# Mutating a nanobody against a Porphyromonas barrel protein

A lysine sits at the end of a helix in our target, a stress-response A/B barrel domain-containing protein from Porphyromonas. It offers a binder three kinds of chemistry: a charged tip, a greasy stem and a backbone that can hydrogen-bond. Our binder is a nanobody. Its structures and outcomes here are all computed, with no affinity measurement behind them.

Target sequence: MIRHIVLFGFESYPSGQSKEQFLKEAKAAFEELPQHIDCLKSLKVSFNINPNESYDLMLEGVLSSADEIEIYAKHPEHVARVKQYIKPFVSKRACVDIEE

Starting nanobody: DVQLVESGGGLVQPGGSLRLSCAASGFTTNRYTLGWFRQAPGKEREFIGAIGWASGDTYYAISERGRFTISRDNSKNTLYLQMNSLRPEDTAVYYCAAYDVDVPEFPYEPDFDYWGQGTLVTVSS

The predicted pose of the binder on its target:
């Protein structure tokens, strides 16, 4: 099993929304993905609680094999959510893929 | 309108070097990423690396570490790919591509919104 871990930091968010509202909407949108993406076993989104750290979201996806990382990343349902919630607002990204 | 134009492709012997250029125009801010892909015959496009235009931060596919270097010249709005120690398997059409955020760590083909026409590199003795 592969755990795909992504951190996002944001310096902006949609006009008329608080950061908290934005992050909760992103969480809900991404946590739907296992319903739409066969290779994605589960996905959990967590929020940073430490004001001295600069990443805001952690996404943890579970996949069966490393070959599925690219399938997941290119999936239209994933791409659409990245374009709506991440790319317009993101200032930094980090990723680690681990075997478990 | 964003336009990306690659140049510098051609025939090169194994072990040789080549520098590709991508002239970029039409961006309204400097908050974008430019990158390189390649596509060998019968294969999918493969990410090589990218650079955030404002930040200068680079991000490379792990497989390309050591042989290929991405750089930019802001005064000419030009992205470069320096390719060294070329091998026959490097034969491909090389594409410049871009998207509208200065964070180069989005390496997959659907992440890129703008594409050049490509320049052919042939590595053969």
């Amino acid at each position: 099993m592969i755990r795909h871990i992504v951190l996002f930091g944001f310096e902006s968010y949609p006009s008329g929304q608080s950061k908290e509202q934005f992050l909760k909407e992103a969480k809900a949108a991404f946590e739907e993905l296992p319903q739409h993406i066969d290779c994605l076993k589960s996905l959990k989104v967590s929020f940073n609680i430490n004001p001295n750290e600069s990443y805001d979201l952690m996404l943890e996806g579970v996949l069966s094999s490393a070959d599925e990382i690219e399938i997941y990343a290119k999936h239209p349902e994933h791409v659409a959510r990245v374009k709506q919630y991440i790319k317009p607002f993101v200032s930094k990204r980090a990723c680690v893929d681990i075997e478990e | 309108d964003v336009q990306l134009v690659e140049s510098g492709g051609g025939l090169v012997q194994p072990g040789g070097s080549l520098r590709l250029s991508c002239a970029a125009s039409g961006f309204t801010t400097n908050r974008y990423t430019l990158g390189w892909f390649r596509q060998a015959p019968g294969k999918e496009r493969e990410f090589i690396g990218a650079i955030g235009w404002a930040s200068g931060d680079t991000y490379y596919a792990i497989s390309e570490r050591g042989r290929f270097t991405i750089s930019r010249d802001n005064s000419k709005n030009t992205l470069y790919l320096q390719m060294n120690s070329l091998r026959p398997e490097d034969t491909a059409v090389y594409y410049c591509a871009a998207y509208d955020v200065d964070v180069p760590e989005f390496p997959y083909e659907p992440d890129f919104d703008y594409w050049g026409q490509g320049t052919l590199v042939t590595v053969s003795s």

That lysine is Lys87, and the nanobody reaches it through CDR3, its third binding loop. In this loop, Asp111 pairs with the lysine and Asp113 with target Lys83. Phe106 nestles among target Phe8, Val82, Ile86, Lys87, Val90 and Arg93, while the loop's Val103, Tyr108 and Pro110 cover the surface nearby.

Every mutation is in the nanobody. Each mutant is built from and compared with the best design so far, called the reference.

## Asp111 to Phe

What happens when an aromatic ring replaces this charge?

Result: The mutation is predicted to be beneficial, and the mutant becomes the reference. The salt bridge to target Lys87 goes, but the backbone hydrogen bond stays, and the ring settles against target Val79 and Val82. Covering these valines probably outweighs the lost charge pair. Binder Tyr99 also gains contact with target Lys87, and Pro110 a backbone hydrogen bond to target Lys83.

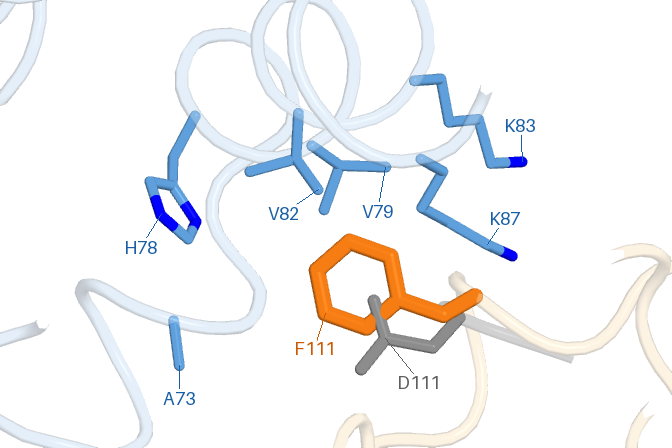
Asp111 (gray) to Phe (orange), with target residues including Val79, Val82 and Lys87 in blue. The close-ups each come from a single predicted structure, whose polar contacts are dashed; the discussion ignores those that don't recur across predictions.

## Glu105 to Leu and Phe106 to Glu

Can neighboring acidic and hydrophobic positions trade roles?

Result: This is a predicted loss. Leu105 gives up a backbone hydrogen bond to target Arg93 and touches Lys87 instead. Glu106 forms a salt bridge with target Arg93 but abandons the rest of the phenylalanine's pocket, likely a poor exchange in such nonpolar surroundings.

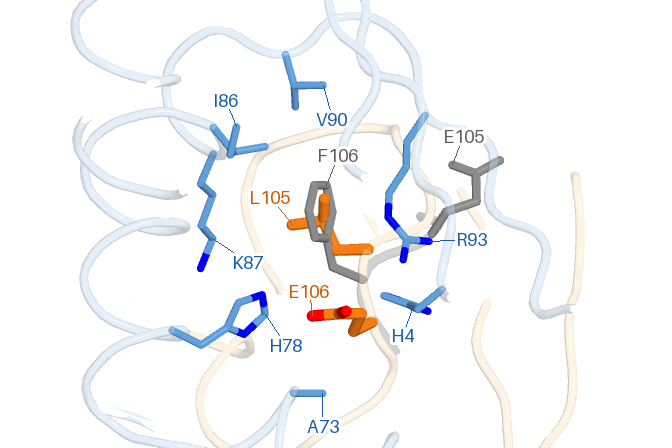
Glu105 to Leu and Phe106 to Glu, near target Ile86, Lys87, Val90 and Arg93.

## Tyr99 to Phe and Phe111 to Pro

How does CDR3 respond to one less hydroxyl and one more proline?

Result: The pair is predicted to be strongly deleterious. In the reference, Tyr99 touches target Lys87 and Phe111 hydrogen-bonds to it through the backbone. The mutant cannot be placed reliably. Proline, which lacks both an aromatic ring and a backbone NH, is a plausible cause.

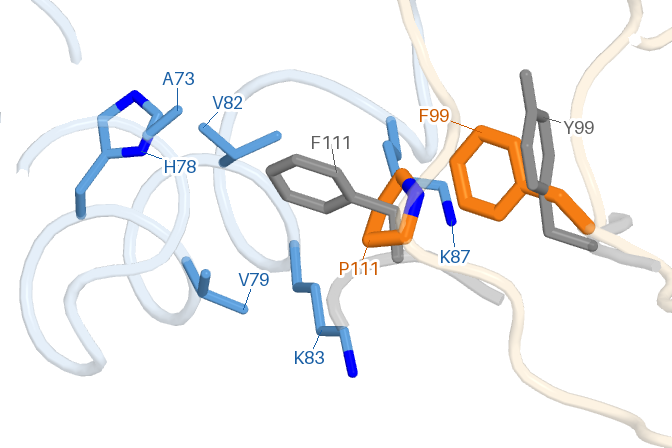
Tyr99 to Phe and Phe111 to Pro, laid onto the reference pose near target Val79, Val82 and Lys87.

## Phe106 to Met and Tyr108 to Phe

Are these aromatics interchangeable with other hydrophobic residues?

Result: A loss is predicted. Met106 only grazes target Lys87 and Arg93, suggesting that a flexible chain fills the pocket less well than a ring. Phe108 keeps target Ala73 but loses Glu70 and Lys74, so either mutation could contribute.

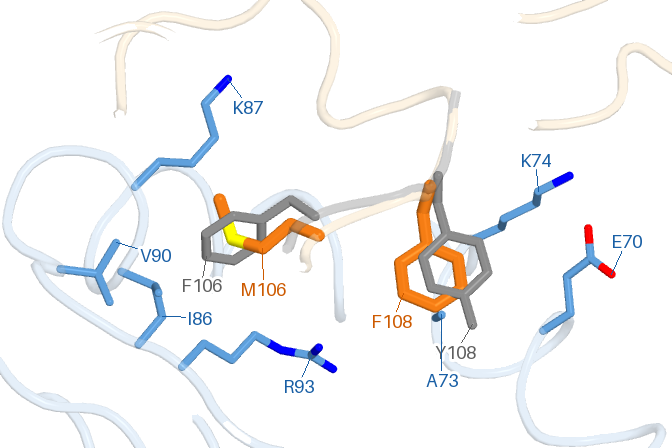
Phe106 to Met and Tyr108 to Phe, with target Ala73, Lys87 and Arg93.

## Glu105 to Gln and Pro110 to Ser

What do two uncharged polar residues do here?

Result: Together they are predicted to be neutral, and the reference stays. Gln105 loses the backbone hydrogen bond to target Arg93. Ser110 loses proline's contacts with target Lys74 and Val79 and its bond to Lys83. New contacts may compensate, including a hydrogen bond from binder Tyr108 to the backbone of target Ala73.

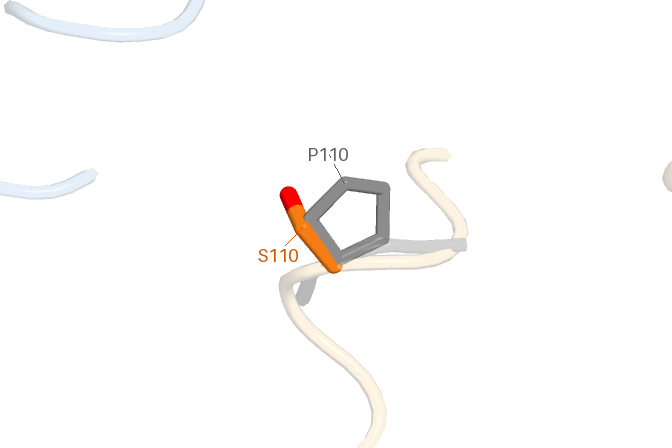
Pro110 to Ser, with the reference nanobody laid onto the mutant's pose.

## Phe111 to Asn

Does a small amide suit this position?

Result: The predicted loss is large. Asn111 retains the backbone hydrogen bond to target Lys87 but no longer rests on Val79 and Val82. This single mutation supports the idea that hydrophobic packing is what makes Phe111 valuable.

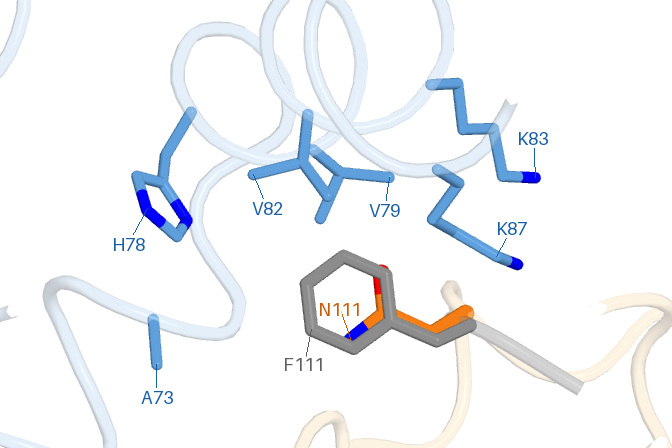
Phe111 to Asn, beside target Val79, Val82 and Lys87.

## Val101 to Trp

What does a much larger side chain bring?

Result: Tryptophan is predicted to be deleterious. It lies against target Lys87 and Val90, which valine only brushes. However, binder Tyr99 and Phe106 both lose contact with that lysine, so the bulky ring may be displacing its neighbors.

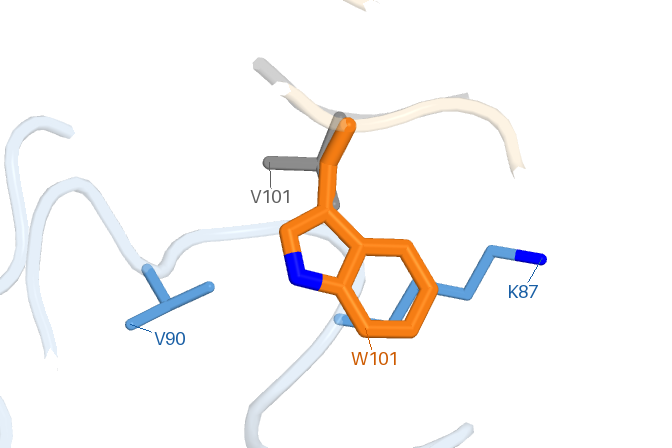
Val101 to Trp, next to target Lys87 and Val90.

## Ala54 to Ser and Pro107 to Arg

Do mutations in CDR2 and mid-CDR3 shift the prediction?

Result: They bring a predicted gain, and both are carried forward. Neither position holds a steady contact with the target before or after, and binder Glu105 loses its backbone hydrogen bond to target Arg93. The contacts do not explain this gain.

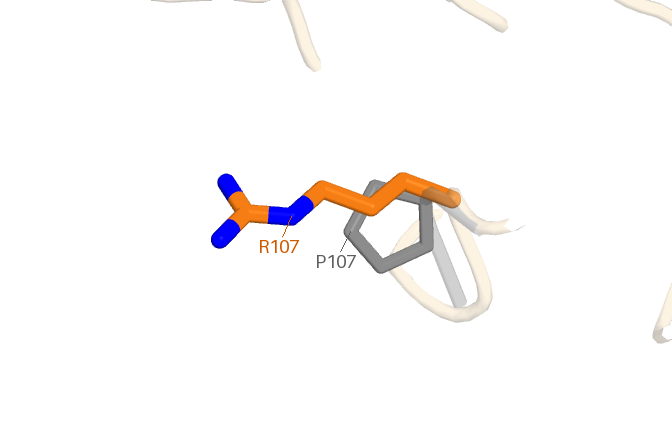
Pro107 to Arg, with no target residue close enough to draw.

## Thr33 to Ser and Val101 to Thr

What comes of two small changes in CDR1 and CDR3?

Result: The combination is predicted to be beneficial and becomes the reference. Thr101, similar in size to valine but more polar, makes fuller contact with target Lys87, although binder Asp113 loses a salt bridge to that lysine. Position 33 has no lasting target contact either way. Neither mutation can take sole credit.

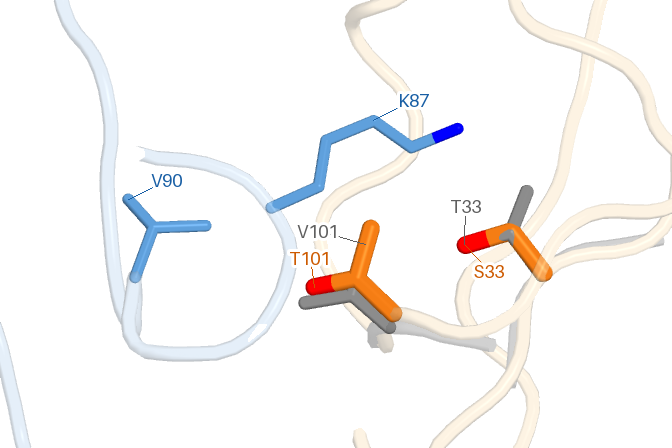
Thr33 to Ser and Val101 to Thr, with target Lys87 and Val90.

## Thr101 to Tyr and Tyr108 to Leu

Can the loop add a ring in one place and drop one in another?

Result: A large loss is predicted. The reference sets Thr101 against target Lys87 and Tyr108 along target Glu70, Ala73 and Lys74. The mutant has no trustworthy pose, so the fate of these contacts is unknown.

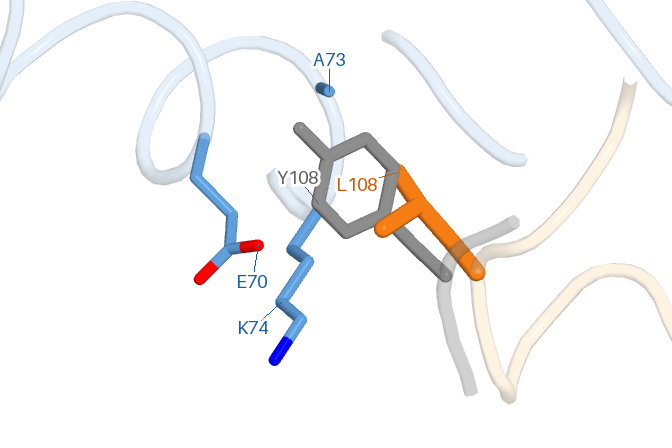
Tyr108 to Leu, by target Glu70, Ala73 and Lys74.

## Glu105 to Gly and Phe111 to Asp

What if the original aspartate returns alongside a glycine?

Result: This mutant is predicted to be deleterious. Position 105 hardly touches target Arg93 in either form. Asp111 keeps its backbone hydrogen bond but leaves target Val79 and Val82, while binder Phe106 loses target Phe8 and Ile86. Reduced hydrophobic contact is the likely reason.

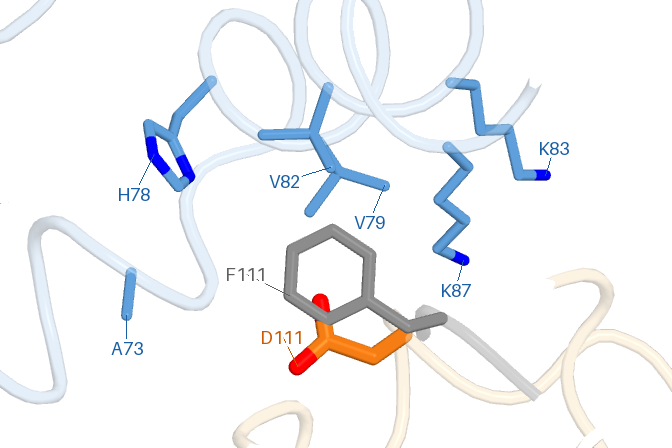
Phe111 to Asp, near target Val79, Val82 and Lys87.

## Tyr108 to Trp

Does ring size matter here?

Result: The swap is predicted to be neutral, so Tyr108 stays. Both rings lie along target Glu70, Ala73 and Lys74. This stretch of helix seems to accept either, and the larger ring finds no new partner.

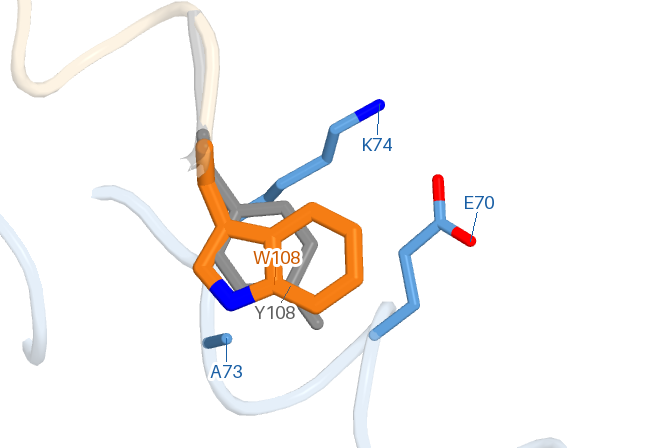
Tyr108 to Trp, alongside target Glu70, Ala73 and Lys74.

## Pro110 to Phe

How does an aromatic fare in place of this proline?

Result: It is predicted to be strongly deleterious. Phe110 keeps proline's contacts with target Lys74, Val79 and Lys83. Elsewhere, binder Phe106 loses target Phe8, and Asp113 switches from target Lys83 to Lys87. Added bulk may shift the loop, though the contacts do not fully explain so large an effect.

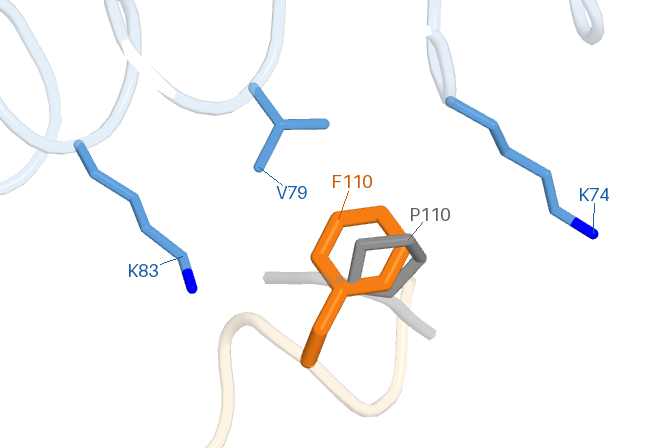
Pro110 to Phe, with target Lys74, Val79 and Lys83.

## Arg31 to Ile and Thr101 to Glu

What follows from making the nanobody more negative?

Result: The outcome is a predicted loss. In the reference, CDR1's Arg31 forms a salt bridge with target Glu11 and hydrogen-bonds to the backbone of Lys87, Pro88 and Val90. Isoleucine does neither. Glu101 gains a salt bridge to target Lys87, apparently too little compensation, and binder Phe111 loses its backbone bond there.

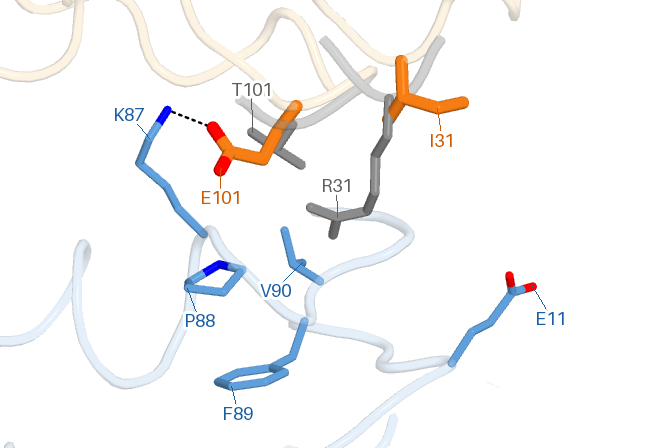
Arg31 to Ile and Thr101 to Glu, near target Glu11, Lys87, Pro88 and Val90.

## Arg31 to Asn and Asp113 to Phe

Can uncharged residues stand in for two charged ones?

Result: The prediction is a large loss. The mutations remove the charges that pair with target Glu11 and Lys83. Those salt bridges may help orient the nanobody, but the mutant's placement is too uncertain to tell.

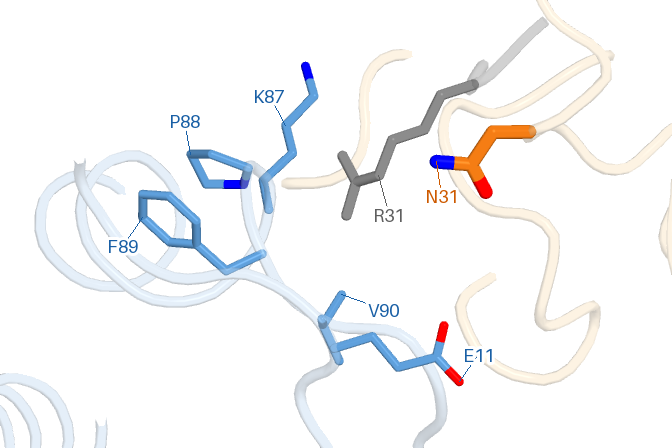
Arg31 to Asn, with target Glu11 and Lys87 through Val90.

## Thr101 to Leu and Tyr108 to Phe

What happens when two hydroxyl-bearing residues turn nonpolar?

Result: These mutations are predicted to be strongly deleterious. Leu101 touches target Val90 as well as Lys87, and Phe108 keeps tyrosine's partners. The cost may lie elsewhere: binder Val103, Phe106 and Asp113 lose target Val90, Phe8 and Lys83, respectively.

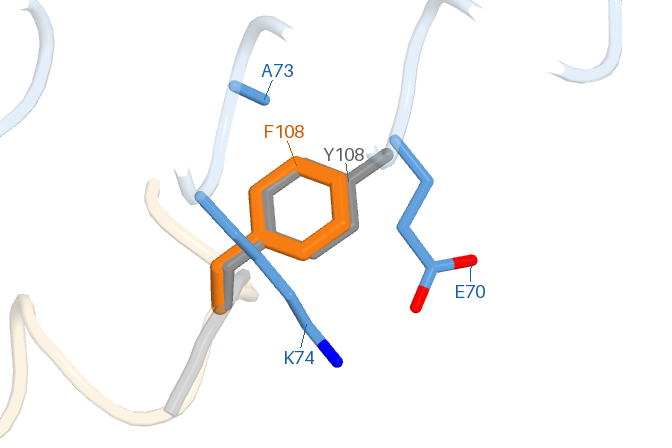
Tyr108 to Phe, beside target Glu70, Ala73 and Lys74.

## Arg31 to Lys

Is one positive side chain equivalent to another?

Result: Lysine is predicted to be neutral, and the reference keeps arginine. Lys31 holds neither the salt bridge to target Glu11 nor the hydrogen bonds to the target's backbone. Those contacts may matter less than they appear to, or a nearby positive charge may suffice.

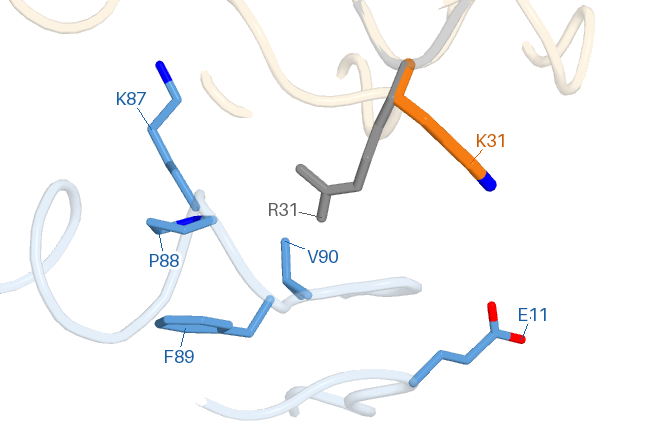
Arg31 to Lys, with target Glu11 and Lys87 through Val90.

## Thr101 to Glu and Tyr108 to Lys

How do new charges fare near oppositely charged target residues?

Result: They produce a large predicted loss. Thr101 touches target Lys87 and Tyr108 touches target Glu70, so salt bridges are conceivable, but no reliable pose emerges. Lys108 may miss the ring's flat surface or be repelled by target Lys74.

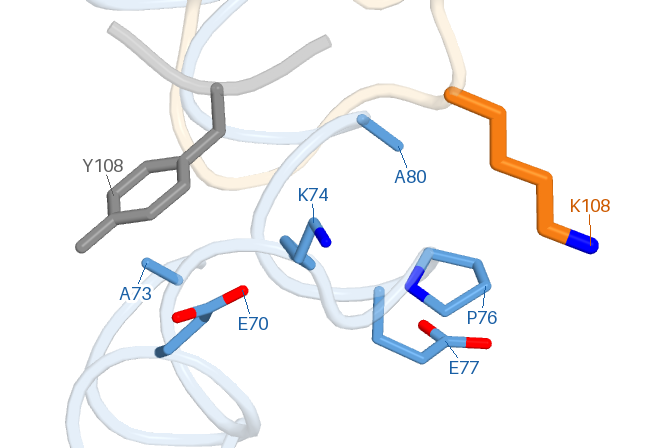
Tyr108 to Lys, laid onto the reference pose near target Glu70, Ala73 and Lys74.

## Thr101 to Val and Phe111 to Asp

What does restoring two starting residues do?

Result: The double reversal is predicted to be strongly deleterious. Val101 still touches target Lys87, but Asp111 leaves target Val79 and Val82. Binder Tyr99 loses target Lys87, and Pro110 its bond to target Lys83. Both contacts arrived with Phe111, suggesting that the ring helps seat the surrounding loop.

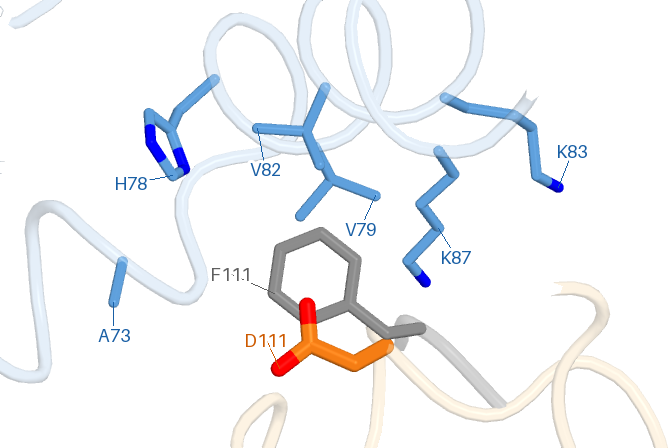
Phe111 to Asp, with target Val79, Val82, Lys83 and Lys87.

## The final design

The best design carries Thr33 to Ser, Ala54 to Ser, Val101 to Thr, Pro107 to Arg and Asp111 to Phe. It shows a large predicted gain over the start, and its interface is modelled with confidence.

Final sequence: DVQLVESGGGLVQPGGSLRLSCAASGFTTNRYSLGWFRQAPGKEREFIGAIGWSSGDTYYAISERGRFTISRDNSKNTLYLQMNSLRPEDTAVYYCAAYDTDVPEFRYEPFFDYWGQGTLVTVSS

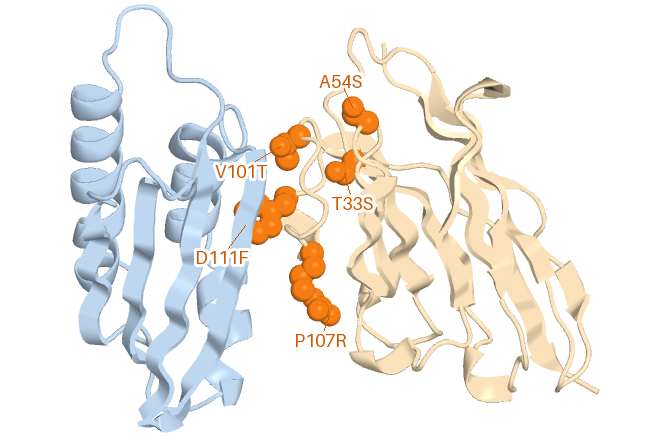
The final complex, with the target pale blue, the nanobody pale orange and its mutated side chains as orange spheres.

## What this target wants from a binder

The predictions favor aromatic rings on the target's nonpolar surfaces: Phe111 over target Val79 and Val82, Phe106 in the pocket around target Phe8 and Ile86, and Tyr or Trp at 108 along the helix. The evidence is cleanest at 111, since 106 changes only in double mutants.

Around these rings, they favor compact residues such as Thr101 and Pro110, with backbone hydrogen bonds to target Lys83 and Lys87. Arg or Lys at binder position 31 and Asp at 113 look worth keeping, though their charges are never removed singly. Ser33, Ser54 and Arg107 arrive in beneficial pairs without a clear structural role.

The predictions argue against small polar residues at 111, bulky rings at 101 or 110, and trading aromatic packing for a possible salt bridge. Several deleterious mutants add a contact while binder Phe106 slips away from target Phe8, so judge each mutation by what happens across the whole loop.